# Tuning a nanobody against an archaeal UPF0235 protein

The surface this nanobody covered was a patch of helices and neighbouring loops, mixing hydrophobic and charged side chains, on UPF0235 protein ENF58_00035 from Candidatus Altarchaeota. All structures and outcomes here are a model's predictions, plausible but never measured.

Target: MLECIREGKKGVLVDIRVIPNSKKEGLGYDKFGKRLKLRISSPATDGRANKQLIRIFSDLFGNCEIILGKFSRKKTILVRNWDIEHISRILGDRLDLGDDLDDIY

Starting nanobody: QVQLVESGGGLVQPRGSLRLSCAASGFTFGKYYMSWYRQAPGKEREMVSTISNNGDLTNYSDSVKGRFTISRDNAKNTVYLHMNSLKPEDTAVYYCNAIRPRPTPWGQGTQVTVSS

Computed backbone of the complex, before any changes:
């Protein structure tokens, strides 16, 4: 199980490091920091980055919210109503795919 | 090219049923989780249900749990949403999508309208 996720009292907690102003958007894993690494094109200093982050993770996990680090590149989101096994499998599949080779064809 | 085509929507009376289909092409369908989403006018898109790549895990939003069933047929590259006990609040355009590292373009969606 990835070290960026853990059980919380109200749902699953996911730890994220945002890399703003990126030319290429994407999701990776920082195993030394034990955080998901989210590359976004938005600046880190306005609410647009937080809205983009929430939309991306809501499309992956359903309803979620930022509970820590609202003004920081190191953020934690809470995912409600989904168990940690489900979250872990989605992340495993998402991160295992790297650059999606299926699109070459 | 990656393509998702939703179908099966329509006008239905309250407590009615519909079965939505989503045909996928241009990627290895059976490798990925598939999800259904919906968007009502003036509202943000919300996830309705998700299903694992082999179908052994499913999840549902609280608003549809017990009423909707997601399934998939990997031989036909198709994901389904069977909707029972429909309510006016379920009125929306329904979309499918795959959970992949590269964003999958959204399809046109299929309109579901539950009469008052």

Numbering runs sequentially along each chain, without an antibody scheme. Initially, the binder's framework met target D59 through G62, while its CDR loops covered target W82 and the stretch from H86 to L97. Every change below was to the binder, and each trial was built on and compared with the best design so far, the incumbent.

## Trial 1: L57T and I99M

L57 in CDR2 lay against target R89, and I99 in CDR3 against target I90. Replacing both was predicted to weaken binding greatly. The model could not place the variant reliably, so neither change could be singled out.

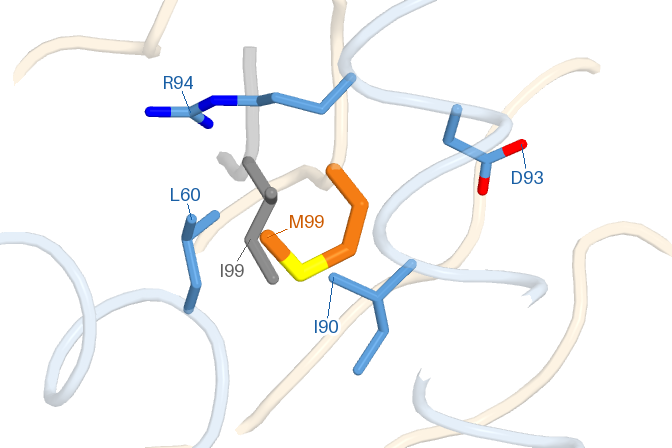
I99M near target L60, I90, D93 and R94, with the old side chain gray, the new one orange and target residues blue. Throughout, dashed lines are the polar contacts of just the one model drawn; the discussion ignores those that don't recur across predictions.

## Trial 2: T28R and K31L

In CDR1, T28 had no lasting target contact and K31 only grazed target L97. Predicted binding stayed about level, and the starting design remained the incumbent. R28 found no partner and L31 merely brushed target D93, suggesting both were peripheral.

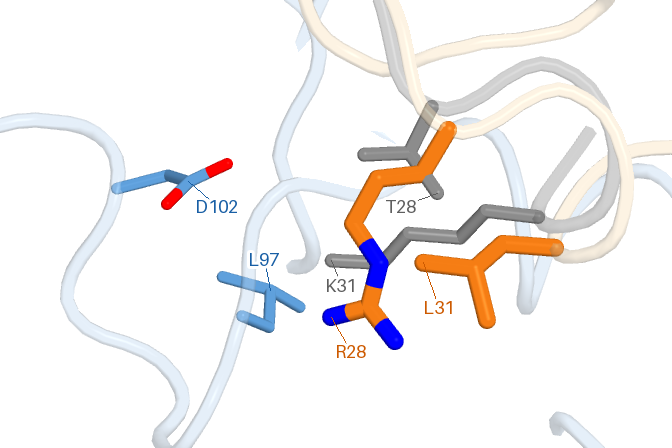
K31L and T28R with target L97 and D102.

## Trial 3: F27V

F27, also in CDR1, made no consistent contact with the target. Shrinking it left predicted binding essentially unchanged, and the change was not kept. V27 was equally uninvolved, and although binder Y33 and T50 lost their packing against target H86, this carried no evident cost.

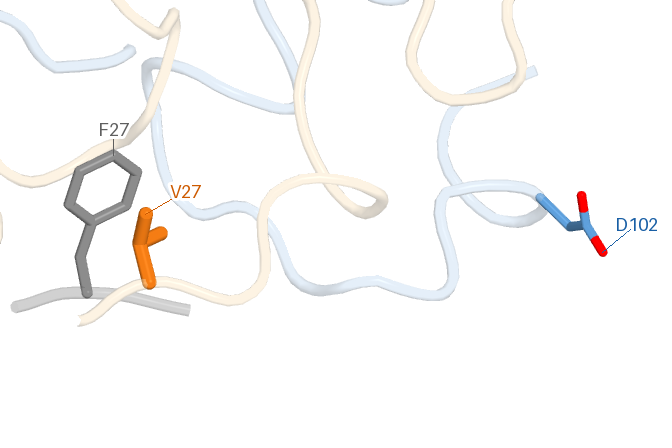
F27V with target D102.

## Trial 4: Y32H and L57A

Y32 in CDR1 skimmed target L97, while L57 rested on target R89. The pair brought a predicted gain and became the incumbent.

H32 hydrogen-bonded to target D93, whereas A57 hardly reached target H86. Binder Y33 added a backbone hydrogen bond to target D93, and binder P101 settled against target D96. Better polar pairing with that aspartate at 93 may have helped, though neither change was tested alone.

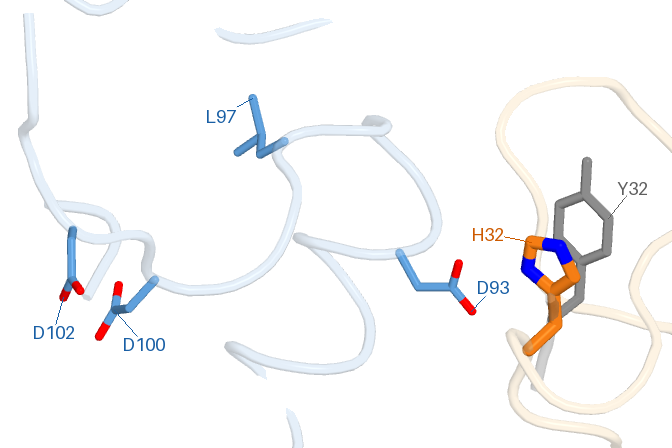
Y32H with target D93, L97, D100 and D102.

## Trial 5: K31L

K31 now sat in glancing contact with target D93. Leucine here was predicted to weaken binding and was dropped. It grazed the same residue, but binder Y33 lost its backbone hydrogen bond to it. That bond was absent from the starting design, which may explain why K31L had seemed harmless in trial 2.

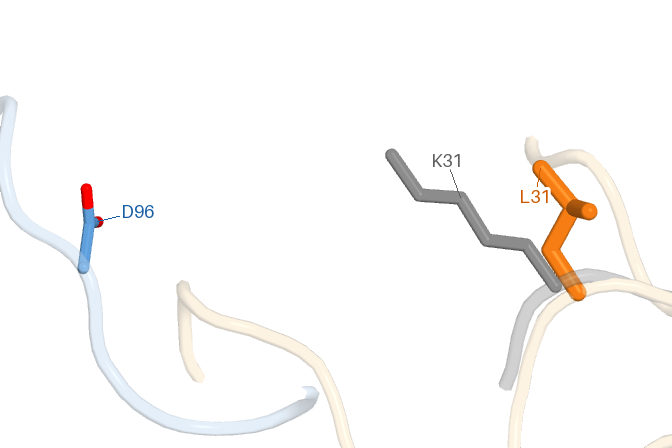
K31L with target D96.

## Trial 6: A57Y

The small A57 offered only slight contact with target H86. Tyrosine was predicted to strengthen binding, giving a new incumbent.

Y57 lay against target E85 and R89 and hydrogen-bonded to the backbone of target H86. The pose shifted, with binder Y33 exchanging target I90 for R94 and binder P101 reaching target L95. Tyrosine probably suited this spot because its ring could cover long side chains while its hydroxyl reached the main chain.

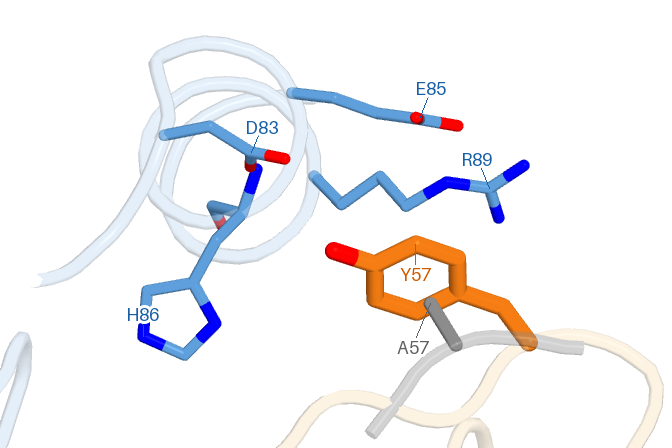
A57Y with target D83, E85, H86 and R89.

## Trial 7: K31S, Y57L and R100F

K31 had no steady partner, Y57 held target E85, H86 and R89, and R100 in CDR3 brushed target L60 and L95. The result was a large predicted loss.

L57 still touched target H86 and R89 but could not make the tyrosine's hydrogen bond. S31 remained free and F100 made only faint contacts. Losing Y57 was a plausible cause, though the changes were not separated.

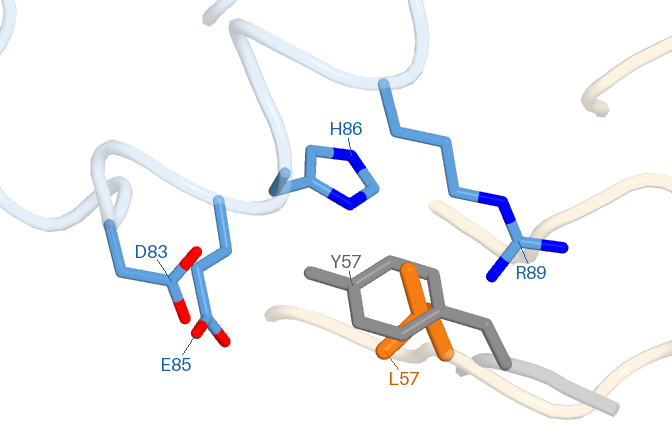
Y57L with target D83, E85, H86 and R89.

## Trial 8: Y57K and I99L

Y57 spanned target E85, H86 and R89, and I99 leaned on target I90. Together, these changes were predicted to weaken binding sharply.

In a shifted pose, K57 formed a salt bridge with target E85 and L99 kept the contact with target I90. A flexible charge pair was apparently a poor substitute for ring packing and a backbone bond, although L99 may also have contributed.

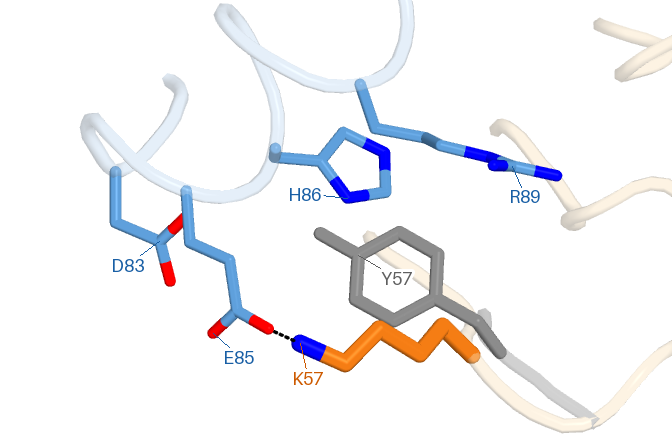
Y57K with target D83, E85, H86 and R89.

## Trial 9: Y57R and R102P

This trial replaced Y57, with its hold on target E85, H86 and R89, and R102, a CDR3 residue without stable target contacts. A large predicted loss followed, and no dependable pose emerged. Arginine might have been repelled by target R89, or proline might have distorted the loop.

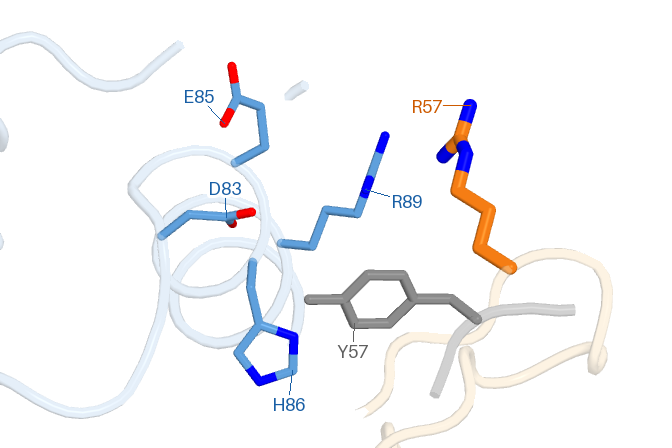
Y57R with target D83, E85, H86 and R89.

## Trial 10: N53D, R100F and P101L

N53 in CDR2 grazed target R94, R100 grazed target L60 and L95, and P101 nestled against target L27 and L95. The combination was predicted to strengthen binding and took over as incumbent.

D53 formed a salt bridge with target R89, while F100 made only light contact and L101 none that lasted. The pose moved, bringing binder Y33 against target W82 and H86, with a hydrogen bond to the histidine. Binder Y57 now lay along target W82, D83 and H86. The new charge pair and reseated tyrosines looked the likeliest explanation.

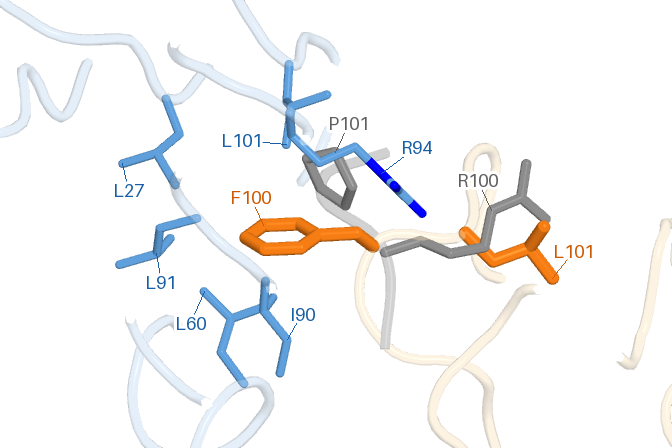
P101L and R100F, with the old binder overlaid on the new pose, near target L27, L60, I90, L91, R94 and L101.

## Trial 11: N59Y and F100R

N59 in CDR2 hydrogen-bonded to the backbone of target N81, and F100 skimmed target L60 and R94. Predicted binding weakened severely. The variant had no reliable placement, leaving no contacts to explain why.

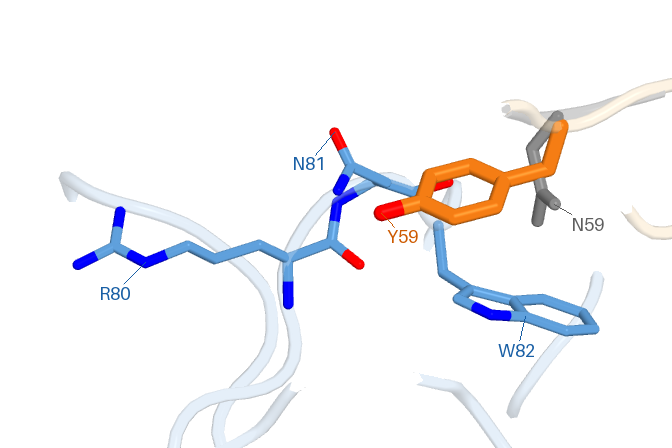
N59Y, overlaid on the earlier pose, with target R80, N81 and W82.

## Trial 12: H32Y and N59Y

H32 no longer had a steady partner, while N59 bonded to the target N81 backbone. This pair produced a large predicted loss.

Y32 only brushed target R94 and I104. Y59 leaned on target H86, and in the shifted pose binder Y33 lost its hold on target W82 and H86. The new ring at 59 may have competed with Y33 for that surface.

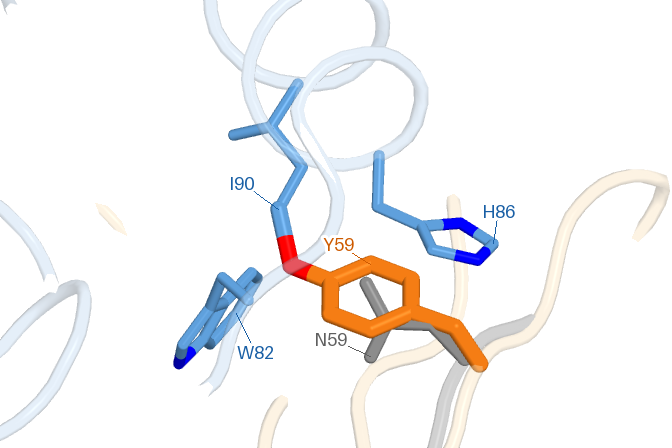
N59Y, with the old binder overlaid on the new pose, near target W82, H86 and I90.

## Trial 13: Y33W and Y57L

Y33 in CDR1 contacted target W82, H86 and I90 and hydrogen-bonded to target H86 and R89. Y57 lay beside it, bonded to the target D83 backbone. Exchanging both was predicted to weaken binding greatly.

W33 and L57 still packed against the target, but the tyrosines' hydrogen bonds vanished. The pose also shifted, putting binder D53 near the like-charged target D93. Hydrophobic bulk alone was probably insufficient here.

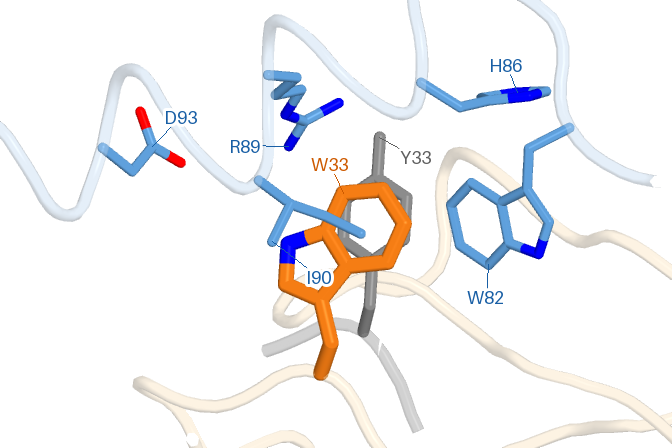
Y33W with target W82, H86, R89, I90 and D93.

## Trial 14: N59Y, F100R and L101P

N59 held the target N81 backbone, F100 lightly touched target L60 and R94, and L101 had no regular partner. There was no clear predicted gain or loss, so the incumbent stayed.

In a shifted pose, Y59 rested on target N81 and W82, and R100 grazed target D93 and R94. P101 met target D93 and D96 and made a backbone hydrogen bond to target R94. These contacts may have offset binder Y33's lost packing against target W82 and H86.

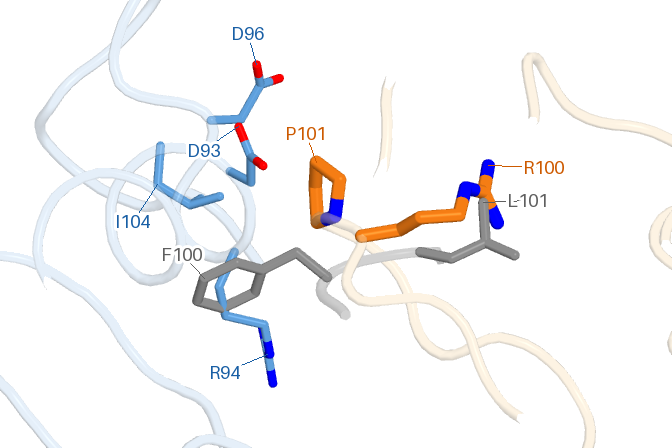
L101P and F100R, with the old binder overlaid on the new pose, near target D93, R94, D96 and I104.

## Trial 15: F100R and L101P

Here the marginal F100 and the unengaged L101 reverted to their starting residues. Predicted binding held roughly steady, and the incumbent was retained.

P101 again lay against target D93 and D96, while R100 made little contact. Because this variant kept only N53D from trial 10, it suggested that the aspartate supplied most of that predicted gain.

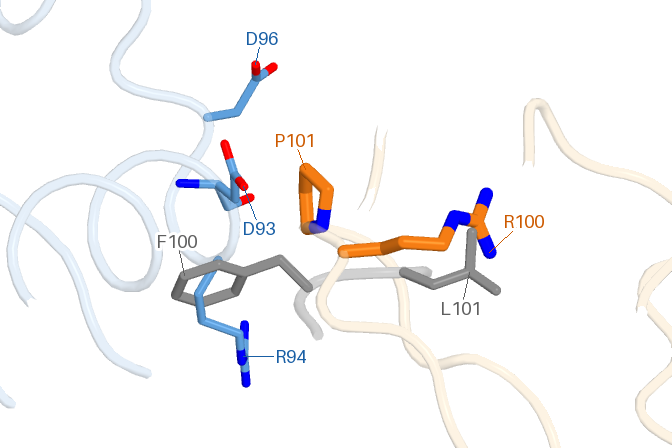
L101P and F100R, with the old binder overlaid on the new pose, near target D93, R94 and D96.

## Trial 16: K31S, N59Y and L101P

Of these residues, only N59 had a steady contact, with the target N81 backbone. The trio gave a large predicted loss and no trustworthy pose. Restoring P101 without R100 did not accommodate Y59 here, although K31S clouded the comparison.

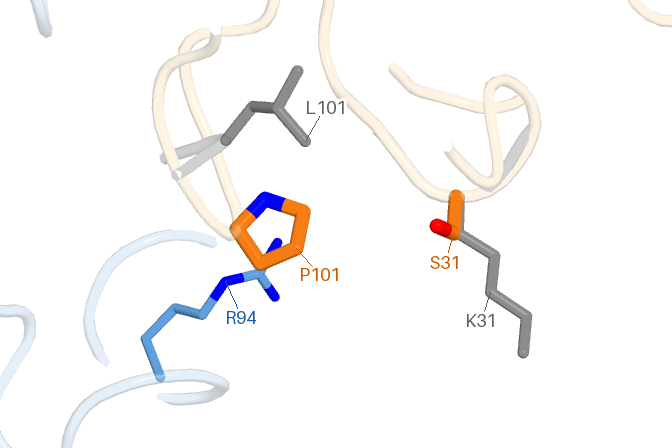
L101P and K31S, overlaid on the earlier pose, with target R94.

## Trial 17: N59Y

This time N59, with its bond to the target N81 backbone, was replaced alone. That was predicted to weaken binding substantially.

Y59 occupied target W82 and H86, and binder Y33 left those residues for target D93 as the pose shifted. This supported the idea of competing rings. Trial 14, where Y59 stayed off target H86, suggested that the cost depended on the accompanying CDR3.

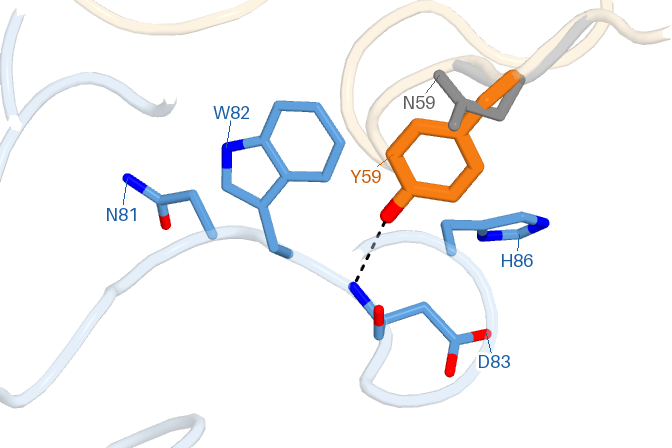
N59Y, with the old binder overlaid on the new pose, near target N81, W82, D83 and H86.

## Trial 18: D56N, Y57H and R102A

D56 in CDR2 grazed target H86, Y57 covered target W82, D83 and H86, and R102 brushed target L101 and D102. The outcome was a steep predicted loss.

N56 had no lasting contact, and A102 touched target I104. H57 hydrogen-bonded to target R89 instead of the D83 backbone, and binder Y33 lost its bond to target H86. Histidine may have been too short to stand in for tyrosine, though it was not tested alone.

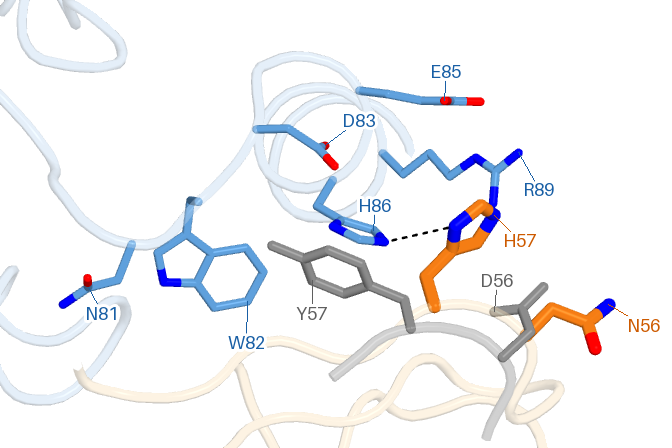
Y57H and D56N with target N81, W82, D83, E85, H86 and R89.

## What the predictions favor

The best design came from trial 10 and carried Y32H, N53D, L57Y, R100F and P101L. It showed a large predicted gain over the start, with a confidently modelled interface.

Final nanobody: QVQLVESGGGLVQPRGSLRLSCAASGFTFGKHYMSWYRQAPGKEREMVSTISDNGDYTNYSDSVKGRFTISRDNAKNTVYLHMNSLKPEDTAVYYCNAIFLRPTPWGQGTQVTVSS

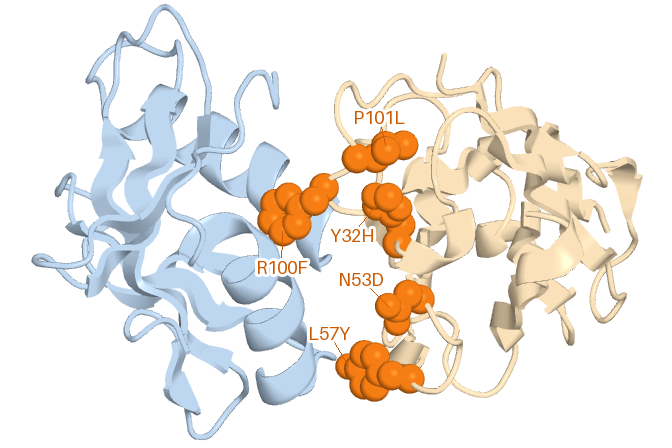
The final complex, with the target pale blue, the binder pale orange and side chains that differ from the start as orange spheres.

The predictions favor binder tyrosines at 33 and 57, combining ring packing around target W82 and H86 with hydrogen bonds. They also favor an aspartate at 53 facing target R89, and a compact asparagine at 59 for the target N81 backbone. Binder T50 supported target W82, and binder I99 covered target W82 and I90.

The framework contacts were never varied. Binder E44 and R45 paired with target R55 and D59 respectively, binder Y37 bonded to the target D59 backbone, and binder M47 covered target F61 and G62.

Binder positions 27 and 28 looked tolerant, and 100 and 101 could revert as a pair. The predictions argue against leucine at 31, against tyrosine at 59 in most backgrounds, and against giving up Y57, whose replacement always came with other changes and always with a large predicted loss.